The target is preprotein translocase subunit SecB from Bacteroidota.

Target sequence: MSDSTKIEEINIPFQIKNIEILEVNLAFPGHMIKENNTFHYNINLQHRINQKNKLIFIDTSIEILHQDKKTKLGFIKATCVYFVETLLDYKSDIEEKLIDLPQAFLNTLNSISISTTRGLMFSNFRGTFLHNAVLPIIDPQAFTAEK

Starting minibinder sequence: RRAEAVAEFELEAGGTTDAVLRLRLGDRTIEVRQRFTLDSPGATARVRVRAVYDEDLGFIYIDIDISISIN

Here is the predicted structure of the unmutated complex.
């Protein structure tokens, strides 16, 4: 096996403690929208860590735009909360209060958060003029250098 | 008291891109590694990853922006 694109799996136990929708907005543009699913999407992820409670929060937002790439049609933001029992084992030797988690692990949480928010977007916009909007698959994956 | 790194790149359908962000903190460098794959036919994407160390919070803040166009 010489697959250099192999996803590196990090065996750090975690639990999804909570999922919450923070914001949902719909902005009807006042004119007909093409029925061919020609939308643009802006995704944002932001990480927050609560060291005391061993929690990682990933806030994911999806903005749905008209094909003009400017007209905002819809927006959803959700928080995924992950409990990582071993979080404090990853304190950095660079800065005594810094938590330095393996990137493969963080990419796994990003992927779960994007997929979760994709599903929430689909569910919340059913029965609206955005019923055909489905977030394309884009996966943040762990990268292991071929070394 | 604050370090920041940014990487920007584009993906075509079926494409994969690797990025490494390096935050300088004193004499040390912290690496944030990201790989993105766009699997959806007819799609393109632009990705911007921003990593910020904030001394007051004692952690790395990661901000990922992904713009996806369906053609």
């Amino acid at each position: 096996m010489s697959d250099s694109t192999k996803i590196e799996e990090i065996n750090i136990p975690f639990q999804i403690k909570n999922i919450e929708i923070l914001e949902v907005n719909l902005a009807f543009p006042g004119h007909m929208i093409k029925e061919n699913n020609t939308f643009h999407y802006n995704i944002n992820l932001q990480h927050r860590i609560n060291q005391k409670n061993k929690l990682i929060f990933i806030d994911t937002s999806i903005e749905i735009l008209h094909q003009d790439k400017k007209t905002k049609l819809g927006f959803i933001k959700a928080t995924c909360v992950y409990f990582v029992e071993t979080l404090l084992d990853y304190k950095s030797d660079i800065e005594e209060k810094l938590i330095d988690l393996p990137q493969a692990f963080l990419n796994t949480l990003n992927s779960i958060s994007i997929s979760t928010t994709r599903g929430l977007m689909f569910s919340n916009f059913r029965g609206t003029f955005l019923h055909n909007a489905v977030l394309p698959i884009i996966d943040p994956q762990a990268f292991t250098a071929e070394k | 008291r604050r370090a920041e790194a940014v990487a920007e790149f584009e993906l075509e359908a079926g494409g994969t891109t690797d990025a490494v962000l390096r935050l300088r903190l004193g004499d040390r460098t912290i690496e944030v590694r990201q790989r993105f794959t766009l699997d959806s036919p007819g799609a393109t994407a632009r990705v911007r990853v921003r990593a910020v160390y904030d001394e007051d919070l004692g952690f790395i803040y990661i901000d990922i922006d992904i713009s996806i166009s369906i053609n």

The structures and the binding outcomes described here are all computed; none has been measured.

## Variant 1: Gln34Phe/Ile64Val

What happens when Gln34, on the binder's third strand, becomes aromatic while Ile64, on its fifth, loses a little bulk?

Result: the modelled interaction gets weaker, so the parent sequence stays. In the parent, Gln34 hydrogen-bonds to target Asn107, while Ile64 pairs backbone to backbone with target Leu45 and rests its side chain there. Neither new residue settles into a reliable position. Phenylalanine's side chain cannot hydrogen-bond, which may contribute, but the pair leaves the blame unassigned.

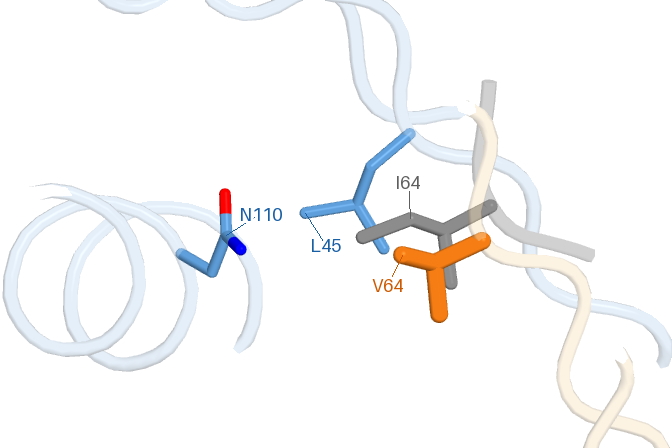
Close-up of Ile64Val near target Leu45 and Asn110, with the old side chain gray, the new one orange and the target's residues blue. Here and below, any dashes link polar atoms that lie close in one sampled model; some don't hold up in repeat predictions, and the text doesn't count them.

## Variant 2: Glu31His/Phe36Tyr

Can strand 3 accept histidine for an acid at position 31, and a hydroxyl added to the ring at 36?

Result: predicted affinity is essentially unchanged, and the parent sequence stays. Glu31 only grazes target Gln103, whereas His31 hydrogen-bonds to it through its backbone. Both Phe36 and Tyr36 lie against target Pro140, probably because each offers an aromatic ring. Elsewhere, binder Asp39 loses its packing against target Ile137.

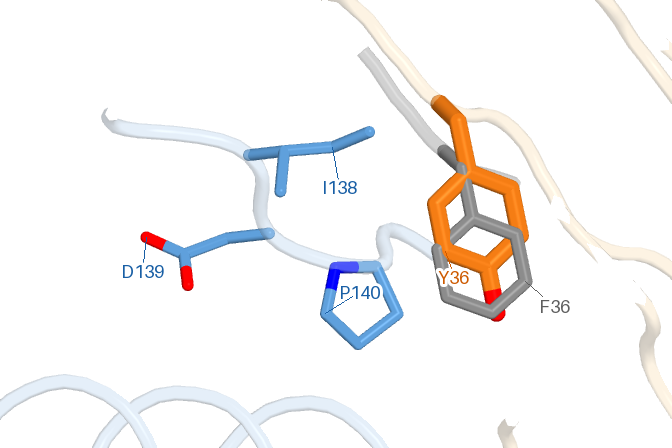
Close-up of Phe36Tyr with target Ile138, Asp139 and Pro140.

## Variant 3: Leu25Pro/Glu31Gln

Now proline replaces Leu25 on strand 2, and Glu31 gives up its charge. Does the binder tolerate both?

Result: this variant is expected to be a weaker binder than the parent sequence, which is kept. Leu25 starts out against target Ile94, and Glu31 makes only slight contact with target Gln103. The model gives no dependable placement for either replacement, so the contacts cannot say which mutation matters more, or why.

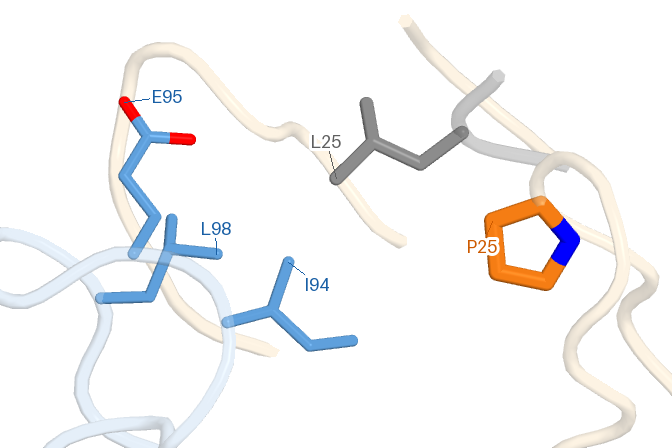
Close-up of Leu25Pro with target Ile94, Glu95 and Leu98.

## Variant 4: Asp63Met

Asp63 sits on strand 5. How much does its charge matter if methionine takes over?

Result: no real change in predicted affinity; the parent sequence remains. Asp63 hydrogen-bonds to target Asn44, and Met63 gives that up for a light touch on target Leu45. Meanwhile binder Tyr61 gains packing against target His47, which may offset the lost polar contact.

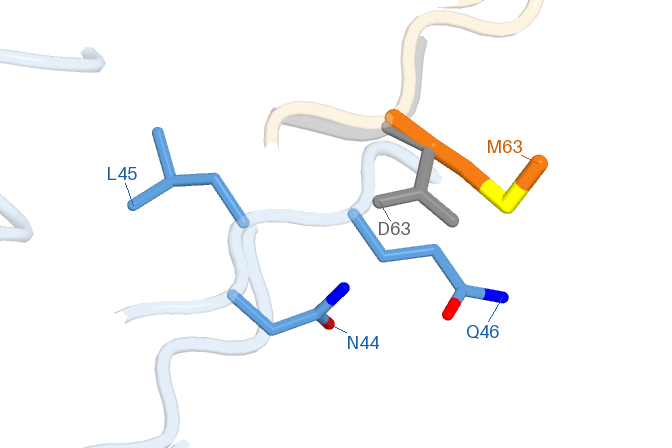
Close-up of Asp63Met with target Asn44, Leu45 and Gln46.

## Variant 5: Ile60Arg/Ile66Trp

Two isoleucines change at once: Ile60, in the loop before strand 5, turns positive, and Ile66, within that strand, becomes a large aromatic. Is there room for both?

Result: the modelled interaction gets weaker, and the parent sequence is retained. Ile60 normally lies on target Leu98. Ile66 pairs with target Ile43 through the backbone, and its side chain covers target Ile43 and Ile138. Neither substitute finds a trustworthy position. Tryptophan's extra bulk is one possible cause, though Arg60 could equally be responsible.

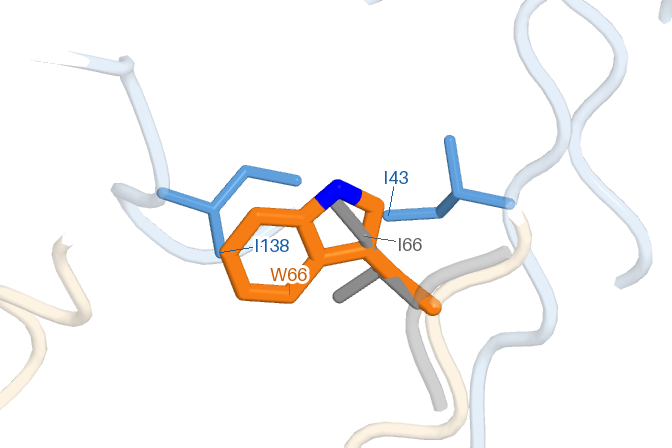
Close-up of Ile66Trp with target Ile43 and Ile138.

## Variant 6: Arg28Asp/Ile70Pro

What if strand 3 swaps a positive charge for a negative one at position 28, while proline enters near the binder's C-terminal end?

Result: predicted affinity stays about level, and neither mutation is carried forward. Asp28 still sits against target Ile94, as Arg28 does. At position 70 the contacts move: isoleucine rests on target Pro136, proline on target Thr38, Phe39 and His40. The pair may hide opposing effects, since neither mutation is tested alone.

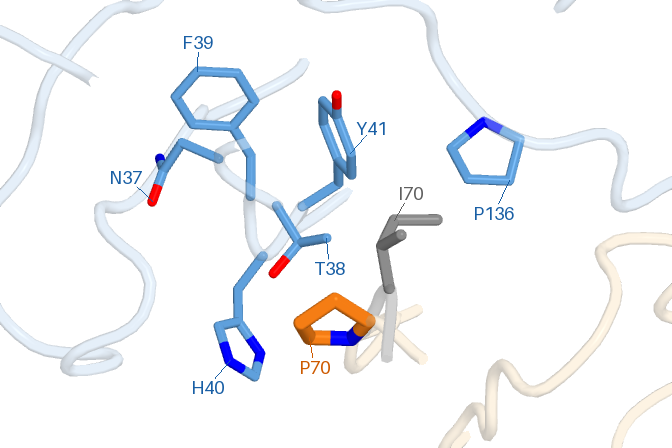
Close-up of Ile70Pro with target Thr38, Phe39, His40 and Pro136.

## Variant 7: Ile62Leu/Ile70Pro

Proline returns at position 70, this time beside a swap of one aliphatic residue for another at position 62 on strand 5. Does the company it keeps matter?

Result: predicted affinity is far higher, and both mutations enter the parent sequence. Leu62 preserves the backbone pairing and packing with target His47. Pro70 again rests on target Thr38, Phe39 and His40. New contacts appear as well: Gln34 hydrogen-bonds to target Gln103, the backbone of Leu57 to target Gln51, and Tyr61 packs against target His47. These extra contacts may contribute, but the gain belongs to the pair.

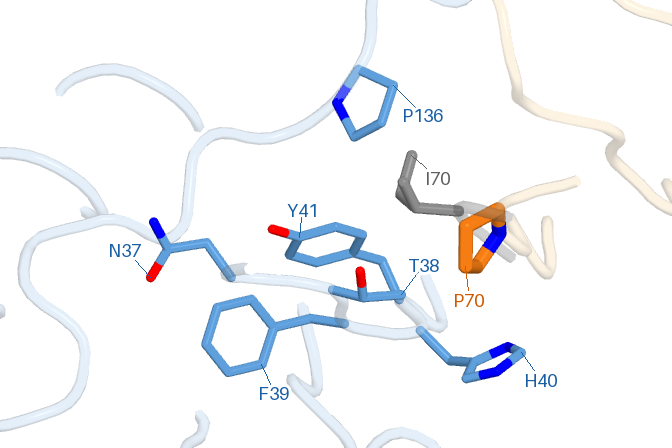
Close-up of Ile70Pro with target Thr38, Phe39, His40 and Pro136.

## Variant 8: Ile68Leu

Leucine has just entered strand 5 at position 62. Would the same swap serve at position 68?

Result: this variant is expected to be a much weaker binder, so Ile68 stays. Yet the contacts look healthy. The backbone pairing with target Tyr41 survives, and Leu68 touches target Tyr41, Pro136 and Ile138, where Ile68 touches only Pro136. Binder Leu38 also gains contact with target Ile138. The two side chains match in size and greasiness, and nothing in these contacts explains the large drop.

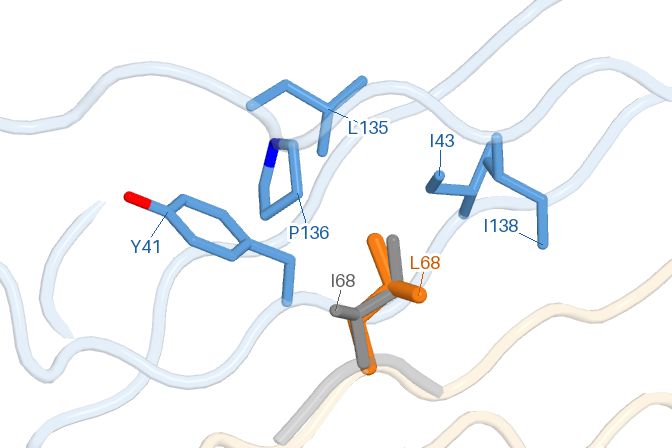
Close-up of Ile68Leu with target Tyr41, Pro136 and Ile138.

## Variant 9: Ala45Tyr/Ile64Gln

How does the binder take a much larger residue at position 45 on strand 4, together with a polar one at position 64 on strand 5?

Result: the modelled interaction gets much weaker, and the parent sequence holds. Ala45 scarcely meets target Ile138, while Ile64 pairs with target Leu45 and packs there, its backbone also bonding to target Asn44. Neither new side chain is placed with confidence. Polar glutamine is probably a poor partner for Leu45, but Tyr45 may share the fault.

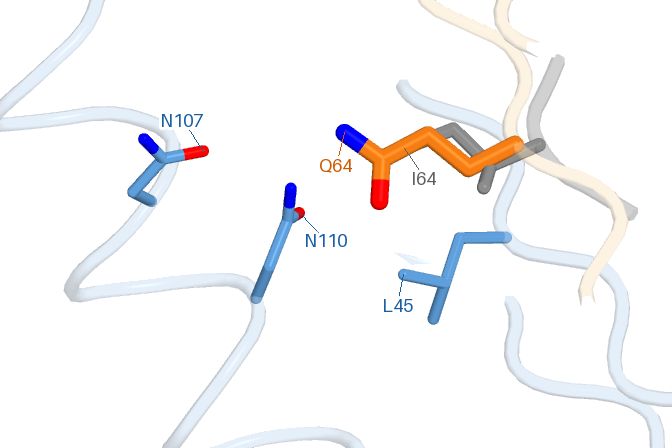
Close-up of Ile64Gln with target Leu45, Asn107 and Asn110.

## Variant 10: Asp63Ser/Ser69Thr

Both positions lie on strand 5, and both replacements are small and polar. Is that similarity enough?

Result: predicted affinity is far lower; the parent sequence is unchanged. Ser63 keeps a hydrogen bond to target Asn44, just as Asp63 does. Ser69, however, hydrogen-bonds to target His40, and Thr69 merely packs against it. The backbone bond from Leu57 to target Gln51 also disappears. Losing polar contacts may explain part of the drop, though the two mutations cannot be separated.

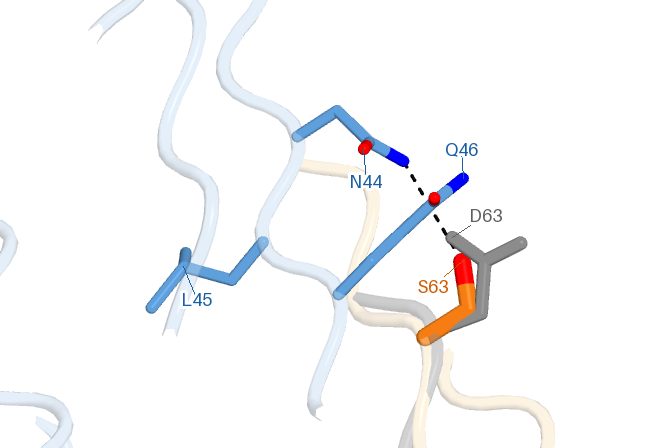
Close-up of Asp63Ser with target Asn44, Leu45 and Gln46.

## Variant 11: Ala45Val/Ser69Asn

Suppose position 45 grows only modestly, to valine, and position 69 receives a larger polar residue. What then?

Result: the variant is expected to bind much more weakly, and it is set aside. Ala45 has only marginal contact with target Ile138; Ser69 supplies the hydrogen bond to target His40. Valine and asparagine both lack a reliable modelled position. Added size at either site could be the problem, but the contacts do not settle it.

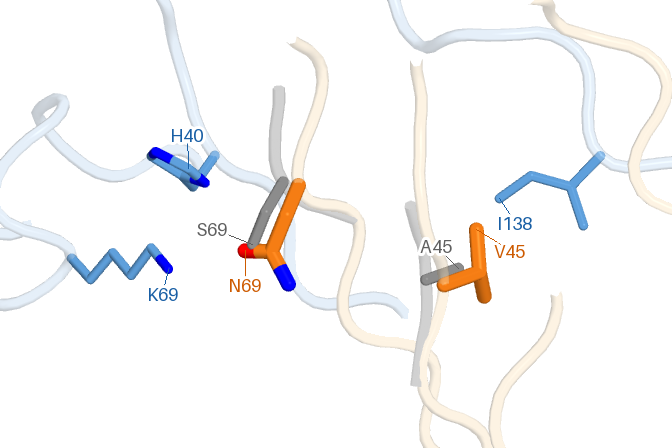
Close-up of Ser69Asn and Ala45Val with target His40, Lys69 and Ile138.

## Variant 12: Asp39Leu/Phe59Tyr

Here two loop positions change: an acid becomes greasy at 39, and an aromatic ring gains a hydroxyl at 59. Which way does the balance tip?

Result: the modelled interaction gets stronger, and both mutations join the parent sequence. Leu39 keeps the backbone pairing and packing with target Ile137, for which a greasy side chain is plausibly the better match. Tyr59 reaches target Arg48 as well as Ile49, and Ile30 now touches target Leu98. Asp18, Val20 and Arg33 all lose contact with target Phe143. The credit remains shared.

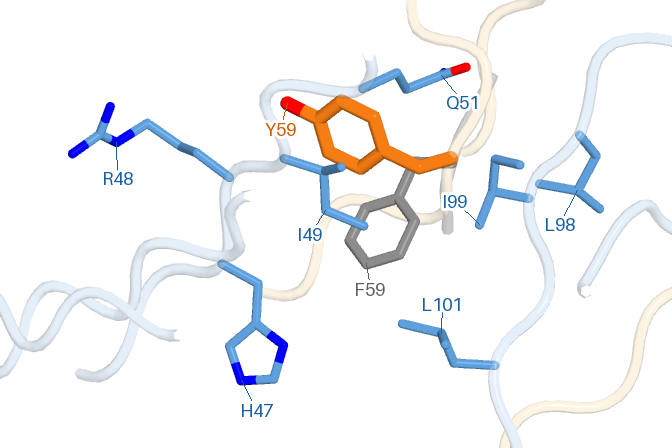
Close-up of Phe59Tyr with target Arg48, Ile49 and Leu98.

## Variant 13: Ile30Lys

Could a positive charge at position 30, on strand 3, find a useful partner?

Result: it does find one, yet predicted affinity is far lower, so Ile30 stays. Lys30 forms a salt bridge with target Asp100 but abandons the packing on target Leu98. Elsewhere, Arg1 loses its salt bridge with target Glu95, Arg28 its hydrogen bond to the backbone of target Ile94, and Tyr59 its contact with target Arg48. One new charge pair probably does not repay these losses.

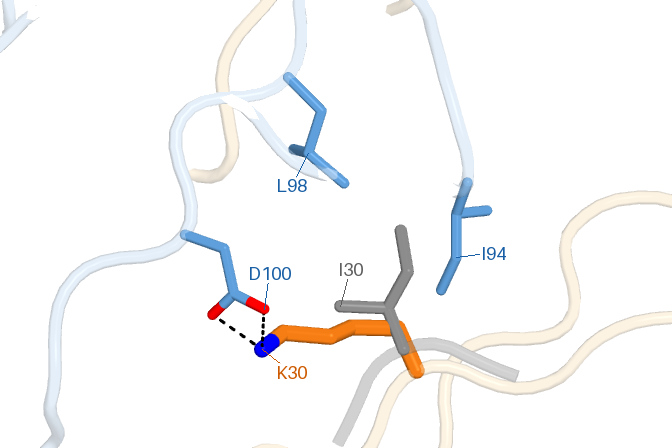
Close-up of Ile30Lys with target Ile94, Leu98 and Asp100.

## Variant 14: Leu11Glu

Leu11 lies on strand 1. Does a negative charge do any harm there?

Result: the modelled interaction gets much weaker, and the parent sequence stays. Leu11 has only a faint contact with target Ile138, and Glu11 has no lasting one. Phe36 also leaves Ile138, although Leu38 moves onto it and Ser40 gains a hydrogen bond to the backbone of target Ile137. A charge may simply suit this greasy setting badly; the contacts alone do not account for so large a drop.

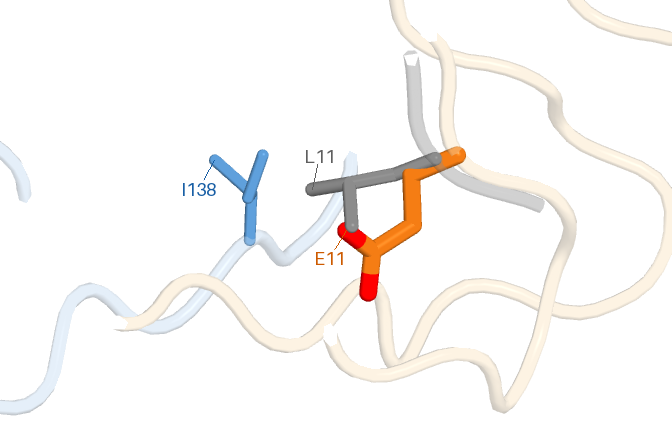
Close-up of Leu11Glu with target Ile138.

## Variant 15: Leu38Glu/Ile68Leu

Ile68Leu comes back, now joined by an acid at position 38 on strand 3. Does the newer parent sequence change the answer?

Result: no, this variant is also expected to be a much weaker binder, and it is dropped. Leu38 lightly meets target Ile137 and Ile138; Ile68 pairs with target Tyr41 and packs on Pro136 and Ile138. Neither replacement is modelled dependably. Since Ile68Leu alone is already predicted to be costly, the share due to Glu38 stays unknown.

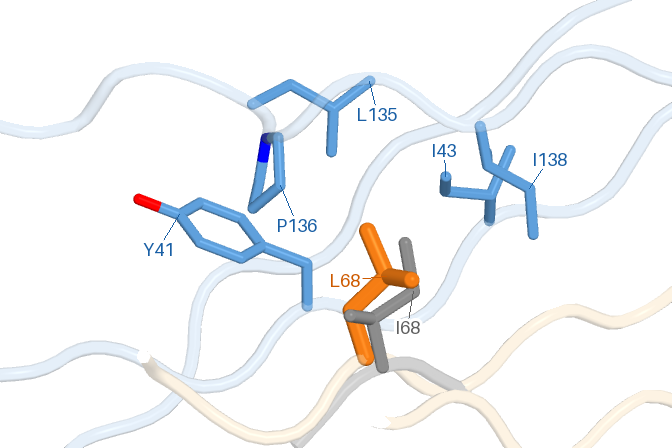
Close-up of Ile68Leu with target Tyr41, Pro136 and Ile138.

## Variant 16: Ala43Phe

Ala43, on strand 4, has no lasting contact with the target. What might a large aromatic do in its place?

Result: predicted affinity is higher, and Phe43 enters the parent sequence. The new ring rests on target Pro136, a greasy surface that plausibly suits it. Ser40 now hydrogen-bonds to the backbone of target Ile137, and Tyr61 to target Gln46, while Pro70 lets go of target Phe39. With only one mutation, the predicted gain is clearly Phe43's.

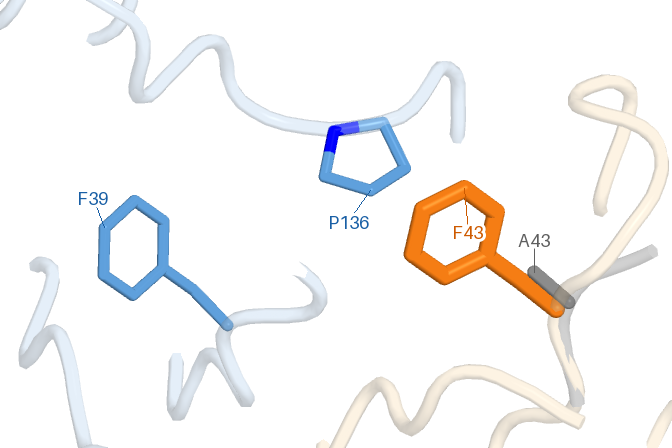
Close-up of Ala43Phe with target Phe39 and Pro136.

## Variant 17: Leu25Tyr/Pro70Ala

Is Pro70 still needed, and can strand 2 carry a tyrosine at position 25?

Result: predicted affinity hardly moves, and the parent sequence is kept. Leu25 packs against target Glu95, which Tyr25 only skims. Ala70 stays on target Thr38 and adds a backbone hydrogen bond to target His40, but Ser69 loses its own bond to His40. Arg1 also loses its salt bridge with Glu95, as binder Glu55 moves away from that like charge. Gains and losses may roughly cancel.

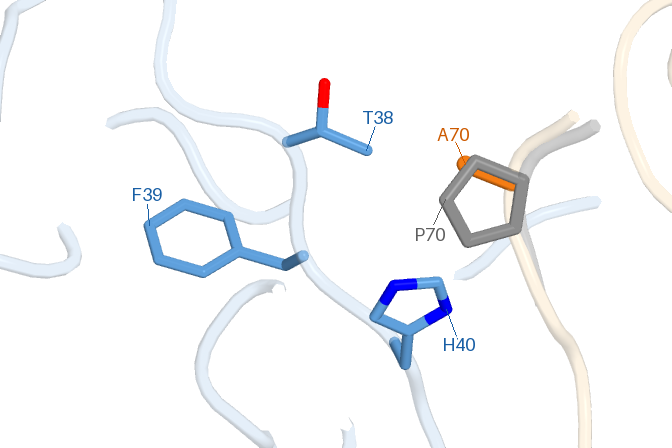
Close-up of Pro70Ala with target Thr38, Phe39 and His40.

## Variant 18: Leu25Arg/Ile66Trp

Target Glu95 is negative, so what does an arginine at position 25 achieve when tryptophan is tried again at position 66?

Result: the modelled interaction gets much weaker, and neither mutation is kept. Arg25 does form a salt bridge with Glu95, but Arg1 loses the one it had. Trp66 retains the pairing with target Ile43 and the packing on Ile43 and Ile138. Ile30 leaves target Leu98, and Arg33 drops its backbone bond to target Gln103. Tryptophan's bulk may disturb the fit, though this pair cannot prove it.

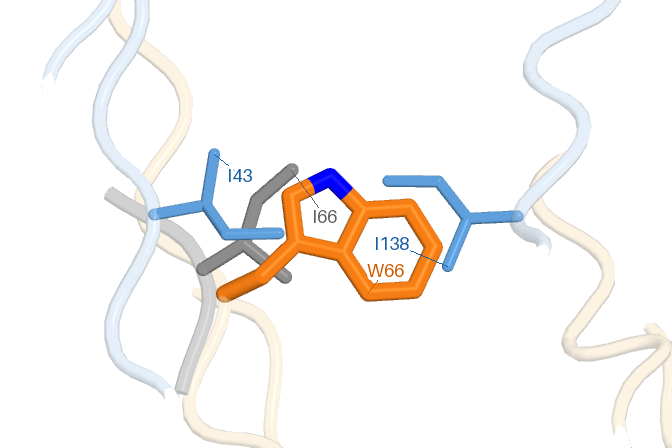
Close-up of Ile66Trp with target Ile43 and Ile138.

## Variant 19: Leu39Gln/Asp65His

What if position 39 turns polar again, without a charge, and Asp65 on strand 5 becomes histidine?

Result: this variant is expected to be a weaker binder, so the parent sequence stands. Gln39 keeps the pairing and packing with target Ile137, though a polar side chain is probably a poorer match there. Asp65 gives up its hydrogen bond to target Asn44, and His65 makes only loose contacts nearby. Gln34 and Arg35 gain bonds to target Asn107 and Gln141, but Arg28 loses its salt bridge with Glu95.

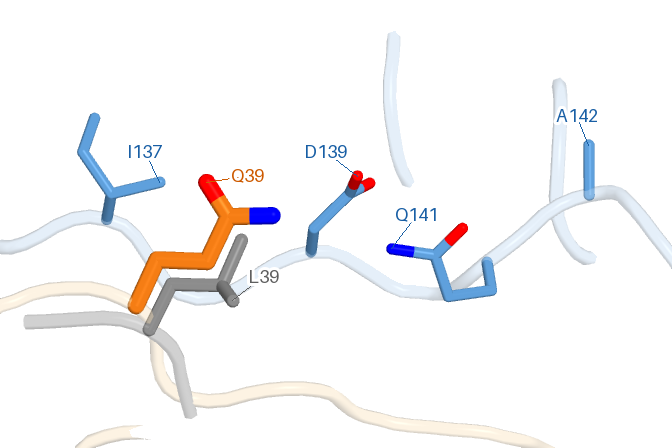
Close-up of Leu39Gln with target Ile137, Asp139, Gln141 and Ala142.

## The final design

The best design is the parent sequence after variant 16, carrying Asp39Leu, Ala43Phe, Phe59Tyr, Ile62Leu and Ile70Pro. It is predicted to bind far more strongly than the start.

Final sequence: RRAEAVAEFELEAGGTTDAVLRLRLGDRTIEVRQRFTLLSPGFTARVRVRAVYDEDLGYIYLDIDISISPN

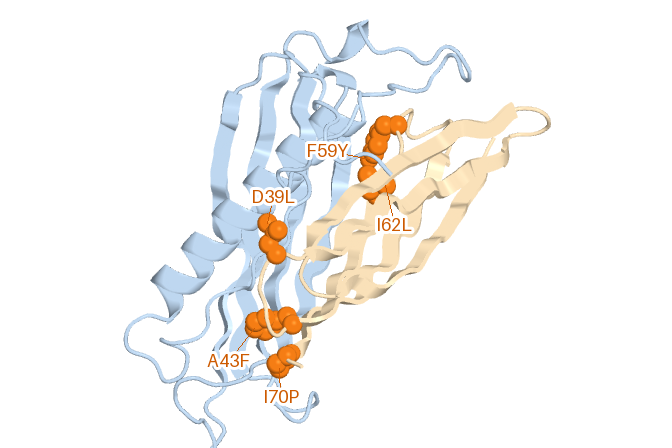
The whole final complex, with the target pale blue, the binder pale orange and the side chains that differ from the start shown as orange spheres.

## What this target wants from a binder

The predictions favor a fifth strand that pairs with target residues Tyr41 to His47 and alternates its side chains. Positions 62, 64, 66 and 68 call for aliphatic residues. Ile68 is the clearest case, since leucine alone is costly there, while Leu62 belongs to a successful pair. Valine and glutamine at 64, and tryptophan at 66, appear only in weaker pairs, so the warning against them is tentative.

Between these, Asp63, Asp65, Ser67 and Ser69 offer polar groups to target Asn44, Asn42 and His40. Asp63 can become methionine without a predicted loss, at least in the starting design. Changes at 65 and 69 look risky, but each was tested only in company. Position 70 remains open, because proline and alanine both appear in variants with no predicted change.

Around target Leu98, Pro136 and Ile137, greasy contact is favored: Ile30, Phe43 and, with less certainty, Leu39. Position 36 seems to need an aromatic ring, with or without a hydroxyl.

What should be avoided? The predictions speak most plainly against charge at positions 11 and 30, even where it gains a salt bridge. They also advise caution about enlarging Ala45.